# Shaping a nanobody against a DUF952 protein

The target is a eukaryotic DUF952 domain-containing protein, possibly a single domain of it. Its site combines helices, strands and loops, with a patch of aromatic and aliphatic side chains alongside several aspartates.

Target sequence: MVFPTVSGEDAGRWAPTGLGDGTHAHSVPKRVFKLAIQEEVTAFNKSGKIESSLDATDGFIHLSDNVSARVVAKLFFTKATDLRLIELDAQKFEGPIQWIIGKMGDAQPDRKVLDRAKTTIHFLRSDGCVHVYGGVSTKWIVREEAVPLGADGVHIFPEWLDAM

Starting nanobody (VHH): QVQLVETGGGLVQAGGSLRLSCATSGFLAYVTSRGWYRQAPGKERELVASIRVNGKTEYADSVKGRFTISRDNAKNTISLEMNSLKPDDTAVYYCNIRRGEYNTIDNWGQGTQVTVSS

Modelled complex:
């Protein structure tokens, strides 16, 4: 899938989504989310990069849309007492930006595809998984909040997450 | 909510080859690795081969040079090509997906029997 890229002073603008299915432009999230424990958030702030050990190993940043963030917390942060939610403005990621709409199980974009933009956002839409290649700066944090573990073992998310 | 289904097991003579396949589906967020494990009667389950999302592979010493793990992302499958099979390779082979970092979750198939006769 090839999108025209916007160059020059339009850094940070989104490339339109795929040919052959014009329905996806409104389905890409403008805000994306990182779940992390406090130690990771501290490291992000020190480095200026949103990058966990898993992200570094995998070669892309694991983010979520607003719906999947709860699922990620339930499955992968089950007992975390220091969980944080970081809201990021994907529209401000370093440009040129390309979006690739995919589904669970799709291959990582190959080098030739990644080289078309500074930032590639691979959105696995059916699952709400947002994989970012090219790095994510802490400059693009909109807000960062605690996600406390409730007495029943379920994390308590801010209500504004559902309004998005 | 991950499903893994193995196919390709069976009976083969020593020196022969088999190809195992694992169809994967479901919620695959935060996958860190995909792999094959095996368990012979009376033994603990052991890693045979794994492949990370970035393509890096790991093999048990006993299978290096004989087995090859691969993934076909378009078909959501994980394969194990097994060559130069030995009676010691006889086991139930399990497909595995590991997910998460803070909490890790291992998801397992039901297994497929591989029997290598001498």
């Amino acid at each position: 899938m090839v999108f025209p890229t916007v160059s020059g002073e339009d850094a940070g603008r989104w490339a339109p989504t795929g040919l052959g299915d014009g329905t996806h432009a409104h389905s890409v999230p403008k805000r994306v989310f990182k779940l992390a424990i406090q130690e990771e958030v501290t490291a992000f702030n020190k480095s200026g990069k949103i990058e966990s050990s898993l992200d570094a190993t995998d070669g892309f940043i694991h983010l979520s849309d607003n719906v999947s963030a709860r699922v990620v917390a339930k499955l992968f942060f089950t007992k975390a007492t220091d969980l944080r939610l970081i809201e990021l403005d994907a529209q401000k990621f370093e440009g040129p930006i390309q979006w690739i709409i995919g589904k669970m199980g799709d291959a990582q974009p190959d080098r030739k595809v990644l080289d078309r933009a500074k930032t590639t956002i691979h959105f696995l839409r059916s699952d709400g998984c947002v994989h970012v290649y090219g790095g994510v700066s802490t400059k693009w944090i909109v807000r960062e909040e605690a996600v406390p573990l409730g007495a029943d073992g379920v994390h308590i998310f801010p209500e504004w997450l559902d309004a998005m | 909510q991950v499903q893994l289904v193995e196919t390709g097991g069976g009976l083969v003579q020593a020196g022969g080859s088999l190809r195992l396949s694992c169809a994967t589906s479901g919620f695959l967020a935060y996958v860190t690795s995909r792999g094959w494990y095996r368990q012979a009667p009376g033994k603990e389950r052991e890693l045979v081969a794994s492949i990370r999302v970035n393509g890096k592979t790991e093999y048990a010493d006993s299978v290096k040079g004989r087995f090859t793990i691969s993934r076909d992302n378009a078909k959501n499958t994980i394969s194990l090509e097994m060559n130069s099979l030995k009676p010691d390779d006889t086991a139930v082979y399990y497909c595995n997906i590991r997910r998460g970092e803070y909490n890790t979750i291992d998801n397992w198939g039901q297994g497929t029997q591989v029997t290598v006769s001498s």

Residues are numbered sequentially along each chain, without an antibody numbering scheme. All structures and binding effects here are computed, not measured.

In the starting model, all three binding loops touch the target. The binder's CDR1 lays F27 and Y30 against largely hydrophobic surface, CDR2 reaches target D58 and F60, and CDR3 runs along target residues L75 to A80. This design begins as the current lead, the best so far, on which each new design is built and against which it is judged.

## F27E and E101K

What happens when binder F27 in CDR1 becomes glutamate and E101 in CDR3 becomes lysine?

Result: Predicted affinity is much lower. F27 packs against target V71, L75 and D127, while E101 touches target L54 and lies near the like-charged E40. The variant cannot be placed reliably. A charge on a hydrophobic patch is a plausible cost, but the two changes cannot be separated.

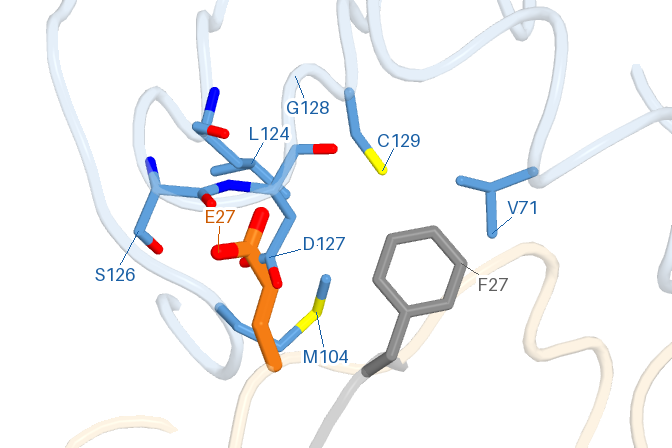
F27E, laid onto the earlier pose, is shown near target V71, M104 and D127, with the old side chain gray, the new one orange and target residues blue. Each close-up shows one of several predicted models, with close polar atoms joined by dashes; the description keeps to bonds found in a majority of the models.

## R52P and R99S

How does the binder fare with proline for R52 in CDR2 and serine for R99 in CDR3?

Result: The pair is predicted to weaken binding greatly. In the current lead, R52 forms a salt bridge with target D58 and R99 rests on target F76. No dependable pose emerges for the variant. Lost charge, reduced packing or proline's backbone constraint could each contribute.

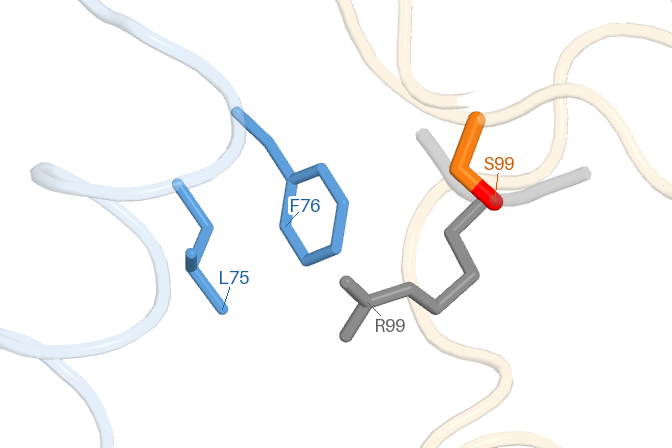
R99S is shown beside target L75 and F76.

## E101A

What if binder E101 alone is trimmed to alanine?

Result: The change is predicted to improve binding, and it enters the current lead. Glutamate packs against target L54 and hydrogen-bonds to its backbone, but sits close to target E40. Alanine instead nestles against target F76 and F77. Binder Y102 gains a backbone hydrogen bond with F76, while binder T32 loses its packing on L54. Relief of charge repulsion and a closer CDR3 fit probably outweigh the losses.

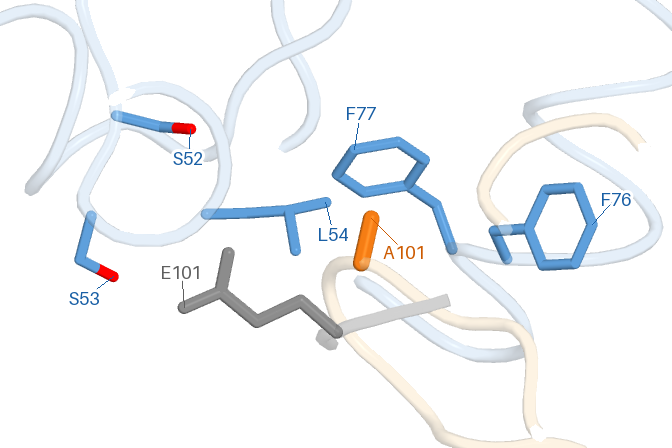
E101A is shown with target S52, S53, L54, F76 and F77.

## A101F

What does phenylalanine do in place of the binder's new A101?

Result: Predicted affinity falls far below that of the current lead. Alanine fits against target F76 and F77, whereas the phenylalanine variant has no trustworthy pose. Aromatic neighbours can favor another ring, but there may be too little room here.

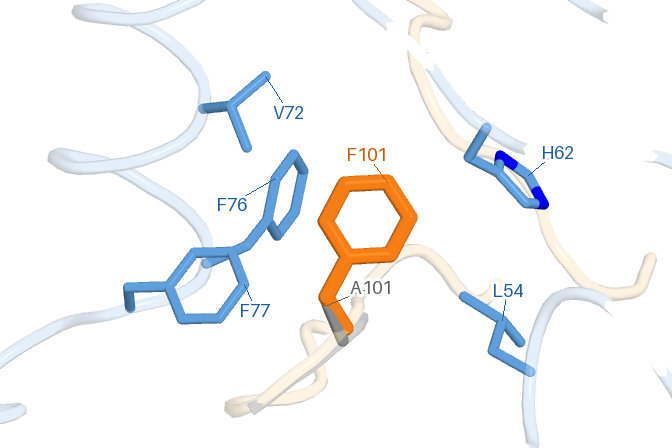
A101F is shown among target L54, H62, V72, F76 and F77.

## R99Y and I105V

What follows when binder R99 becomes tyrosine and I105, also in CDR3, becomes valine?

Result: This design underperforms badly in silico. Tyrosine keeps arginine's contact with target F76, but valine only grazes target L75, where isoleucine packs against both residues. Binder N103 also loses a hydrogen bond to the L75 backbone. New packing by binder F27 on F76 and T32 on target L54 apparently fails to compensate. Neither change can be blamed alone.

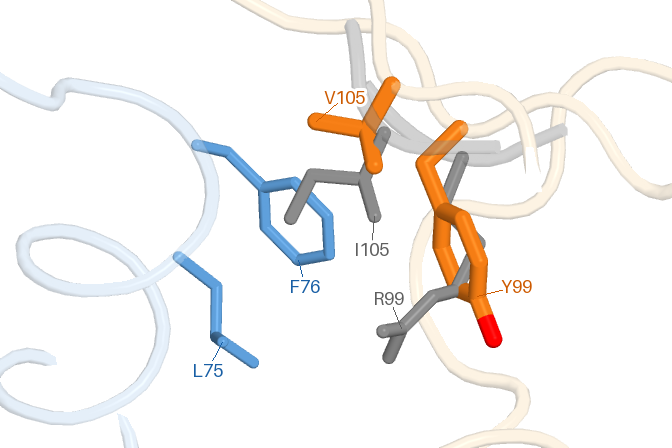
R99Y and I105V are shown with target L75 and F76.

## N54L and Y102F

How do two less polar binder residues, leucine at 54 in CDR2 and phenylalanine at 102 in CDR3, affect the design?

Result: Together they are predicted to impair binding. N54 only brushes target T57, while leucine lies against target D58. Phenylalanine preserves tyrosine's packing on target I37, F77 and A80 and its backbone bond with F76. A nonpolar group beside aspartate may be unfavorable, though the missing hydroxyl could also matter.

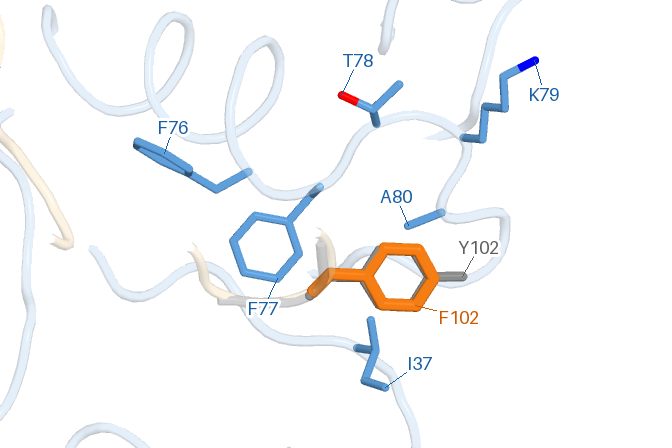
Y102F is shown with target I37 and the stretch from F76 to A80.

## T32H and R99Q

What comes of histidine at binder position 32 in CDR1, together with glutamine at 99?

Result: Predicted affinity is higher, and both changes join E101A in the current lead. Threonine scarcely reaches target L54, whereas histidine packs against it and hydrogen-bonds to target D58. Glutamine retains arginine's contact with target F76. Elsewhere, binder F27 gains packing on F76 and framework N73 on target D106, while binder I105 loses its packing on target L75. Histidine's polar ring seems suited to a spot between leucine and aspartate, but the credit belongs to the pair.

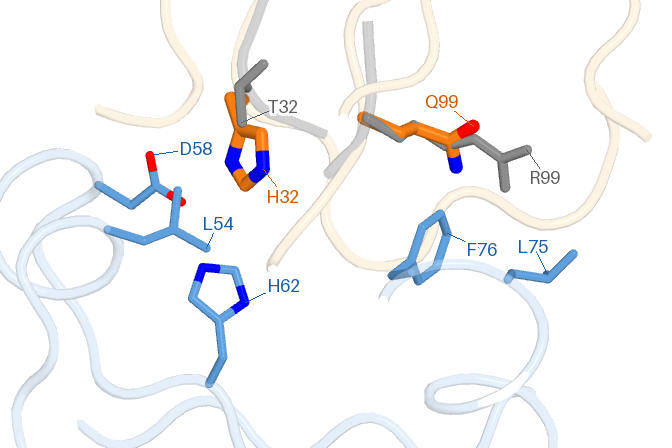
T32H and R99Q are shown with target L54, D58, H62, L75 and F76.

## E58K

What is the effect of reversing the charge of the binder's E58, in CDR2, with lysine?

Result: The change is predicted to be beneficial, and the current lead now carries it too. Neither side chain touches the target consistently, so contacts do not explain the gain. A longer-range electrostatic effect on this aspartate-bearing site is one possibility.

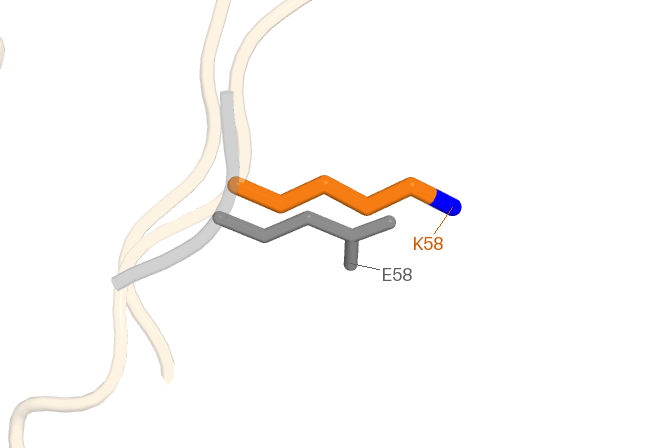
E58K is shown with no target residue close enough to be drawn.

## F27L

How does leucine compare with phenylalanine at binder position 27?

Result: Leucine is predicted to weaken binding sharply. Phenylalanine spans target V71, L75, F76 and D127, but leucine keeps only D127. The hydrogen bond from binder H32 to target D58 also disappears. Hydrophobic character alone seems insufficient without the ring's reach and broad face.

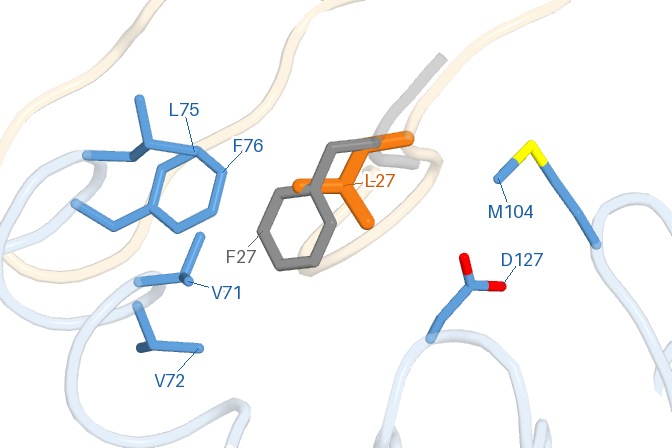
F27L is shown with target V71, V72, L75, F76, M104 and D127.

## N103D

What happens when binder N103 in CDR3 becomes the similarly shaped aspartate?

Result: The change is predicted to be strongly deleterious. Asparagine hydrogen-bonds to the backbone of target L75, F77 and T78. Aspartate keeps the latter two bonds and the backbone pairing with target F76, and adds a bond to the T78 side chain, but loses the L75 bond. Binder F27 and A101 also lose their packing on F76. A likely reason is that asparagine can donate a hydrogen bond to a backbone carbonyl, while a charged aspartate side chain cannot and is costlier to bury.

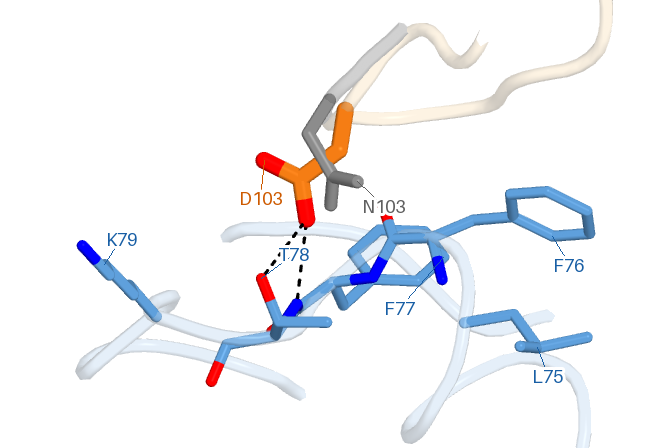
N103D is shown along target residues L75 to K79.

## F27W

What does tryptophan do in place of binder F27?

Result: The change is predicted to be roughly neutral, and the current lead keeps F27. Tryptophan retains the contacts with target V71, L75, F76 and D127, adding packing on V72 and a hydrogen bond to the D127 backbone. A larger aromatic appears to fit, but extra contacts need not raise predicted affinity.

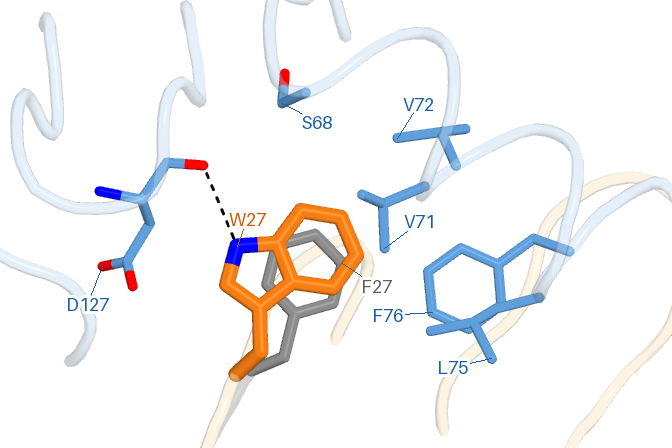
F27W is shown with target S68, V71, V72, L75, F76 and D127.

## A101F alongside H32, K58 and Q99

How does binder A101F behave now that T32H, E58K and R99Q are present?

Result: It again underperforms by a wide margin in silico. The ring packs against target S52, L54 and F77, giving up alanine's contact with F76. Binder I105 regains target L75, but binder F27 loses F76, Y30 loses L54, and H32 loses its bond to target D58. Bulk at this position seems to displace CDR1.

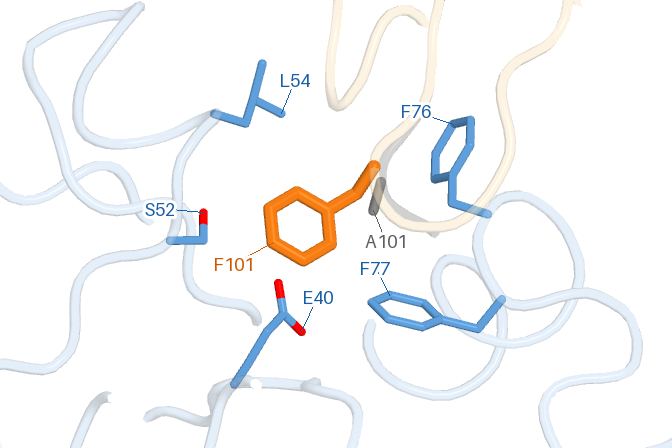
A101F is shown with target E40, S52, L54, F76 and F77.

## G26N

What if binder G26 in CDR1 becomes asparagine?

Result: Predicted affinity is far lower. Both residues merely skim target D127, so the contacts offer no explanation. Glycine may permit a loop shape that positions neighbouring F27, though this is conjecture.

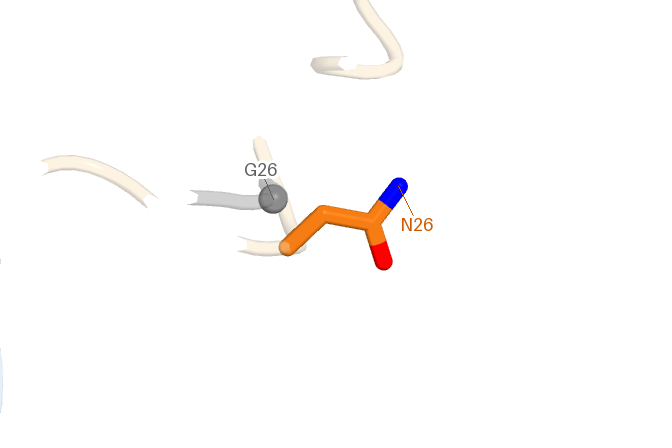
G26N is shown with no target residue near enough to be drawn.

## F27I and Y102Q

How does the binder respond to isoleucine at 27 and glutamine at 102?

Result: The pair is predicted to impair binding severely. The binder adopts a different pose, in which I27 has none of phenylalanine's steady contacts. Tyrosine's packing on target I37 and A80 and its backbone bond with F76 are gone. Glutamine instead hydrogen-bonds to target S64 and the backbone of F33 and L35, and packs against residues including H62 and F77. The two rings may help hold the earlier pose, although their roles are not separated here.

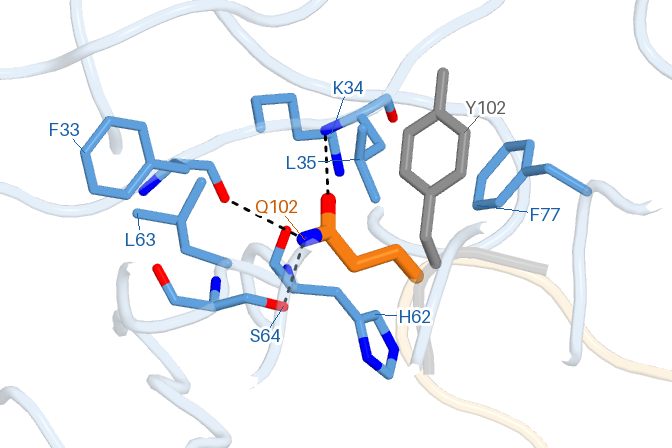
Y102Q is shown with the old binder laid onto the new pose, near target F33, L35, H62, S64 and F77.

## L28I and V53L

What do two aliphatic swaps in the binder, L28I in CDR1 and V53L in CDR2, bring?

Result: They are predicted to weaken binding substantially. Position 28 still touches target M104. V53 packs against target D58 and F60 and hydrogen-bonds through its backbone to Q108, whereas leucine keeps only F60. Binder F27 gains target V72, but H32 loses its D58 bond and A101 its contact with target F76. The losses hint at a poor fit at 53, without clearing L28I.

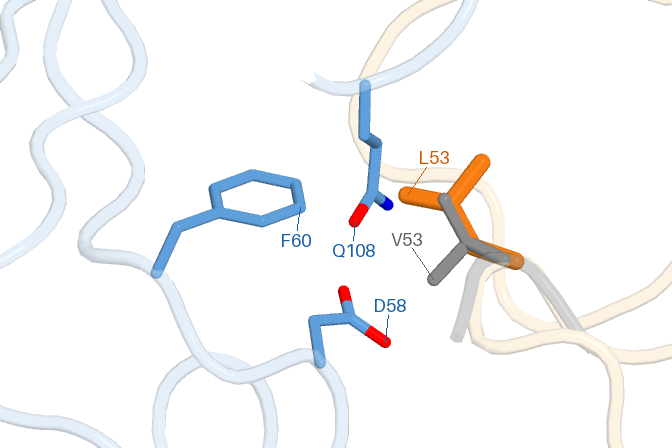
V53L is shown with target D58, F60 and Q108.

## F27N and A29T

What happens with asparagine at binder position 27 and threonine at 29, both in CDR1?

Result: This design greatly underperforms the current lead in silico. Asparagine makes only glancing contact with target V71, L75 and M104, replacing the ring's broad packing. Threonine packs against target M104 and C129, where alanine lightly touches F76, D127 and C129. Binder H32 loses its bond to target D58, and A101 its packing on F76. Loss of the ring is a likely cause, given F27L, but A29T may contribute.

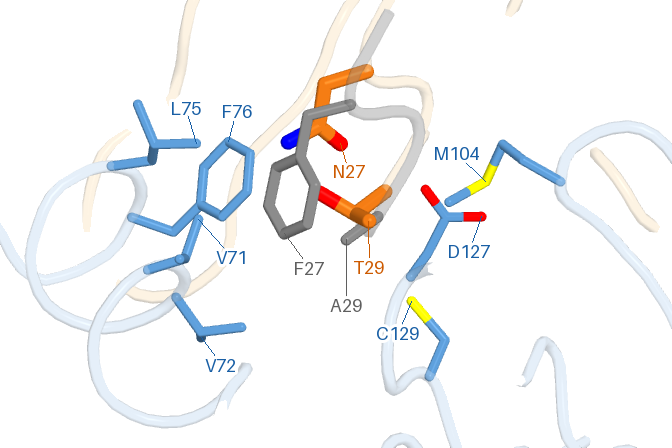
F27N and A29T are shown with target V71, L75, F76, M104, D127 and C129.

## What the predictions favor

The best design carries T32H, E58K, R99Q and E101A. Its predicted affinity is much higher than that of the starting nanobody, and its interface is modelled with moderate confidence.

Final sequence: QVQLVETGGGLVQAGGSLRLSCATSGFLAYVHSRGWYRQAPGKERELVASIRVNGKTKYADSVKGRFTISRDNAKNTISLEMNSLKPDDTAVYYCNIRQGAYNTIDNWGQGTQVTVSS

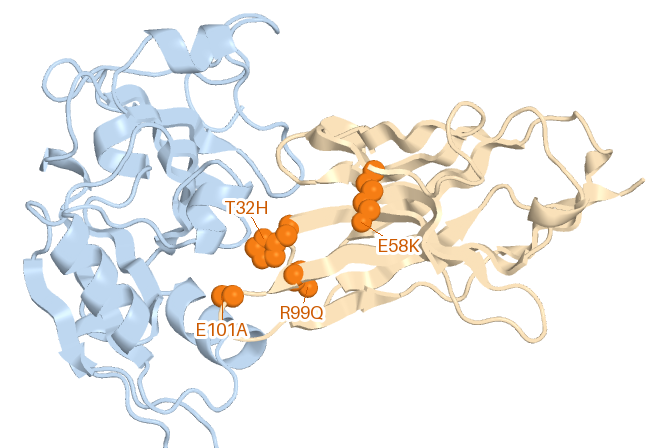
The whole final complex is shown with the target pale blue, the binder pale orange and the side chains that differ from the start as orange spheres.

The predictions favor a binder that surrounds target F76 and its hydrophobic neighbours. In CDR1, that means an aromatic at 27, either phenylalanine or tryptophan, with Y30 lying against target L54, H62, V72 and F76. In CDR3, they favor a small, uncharged alanine at 101 and an asparagine at 103 that bonds to the target backbone. Binder Y102 covers target I37, F77 and A80, and I105 adds packing on F76.

Near target D58, the preferred arrangement has a hydrogen-bonding histidine at binder position 32, supported only in combination with Q99, and retains the compact V53. Lysine is favored over glutamate at binder position 58 despite making no steady contact.

The predictions argue against removing the ring at 27, placing a bulky ring at 101, putting aspartate at 103 or replacing G26 with asparagine. They favor preserving the joint fit of CDR1 and CDR3 around target F76 over adding contacts that disturb it.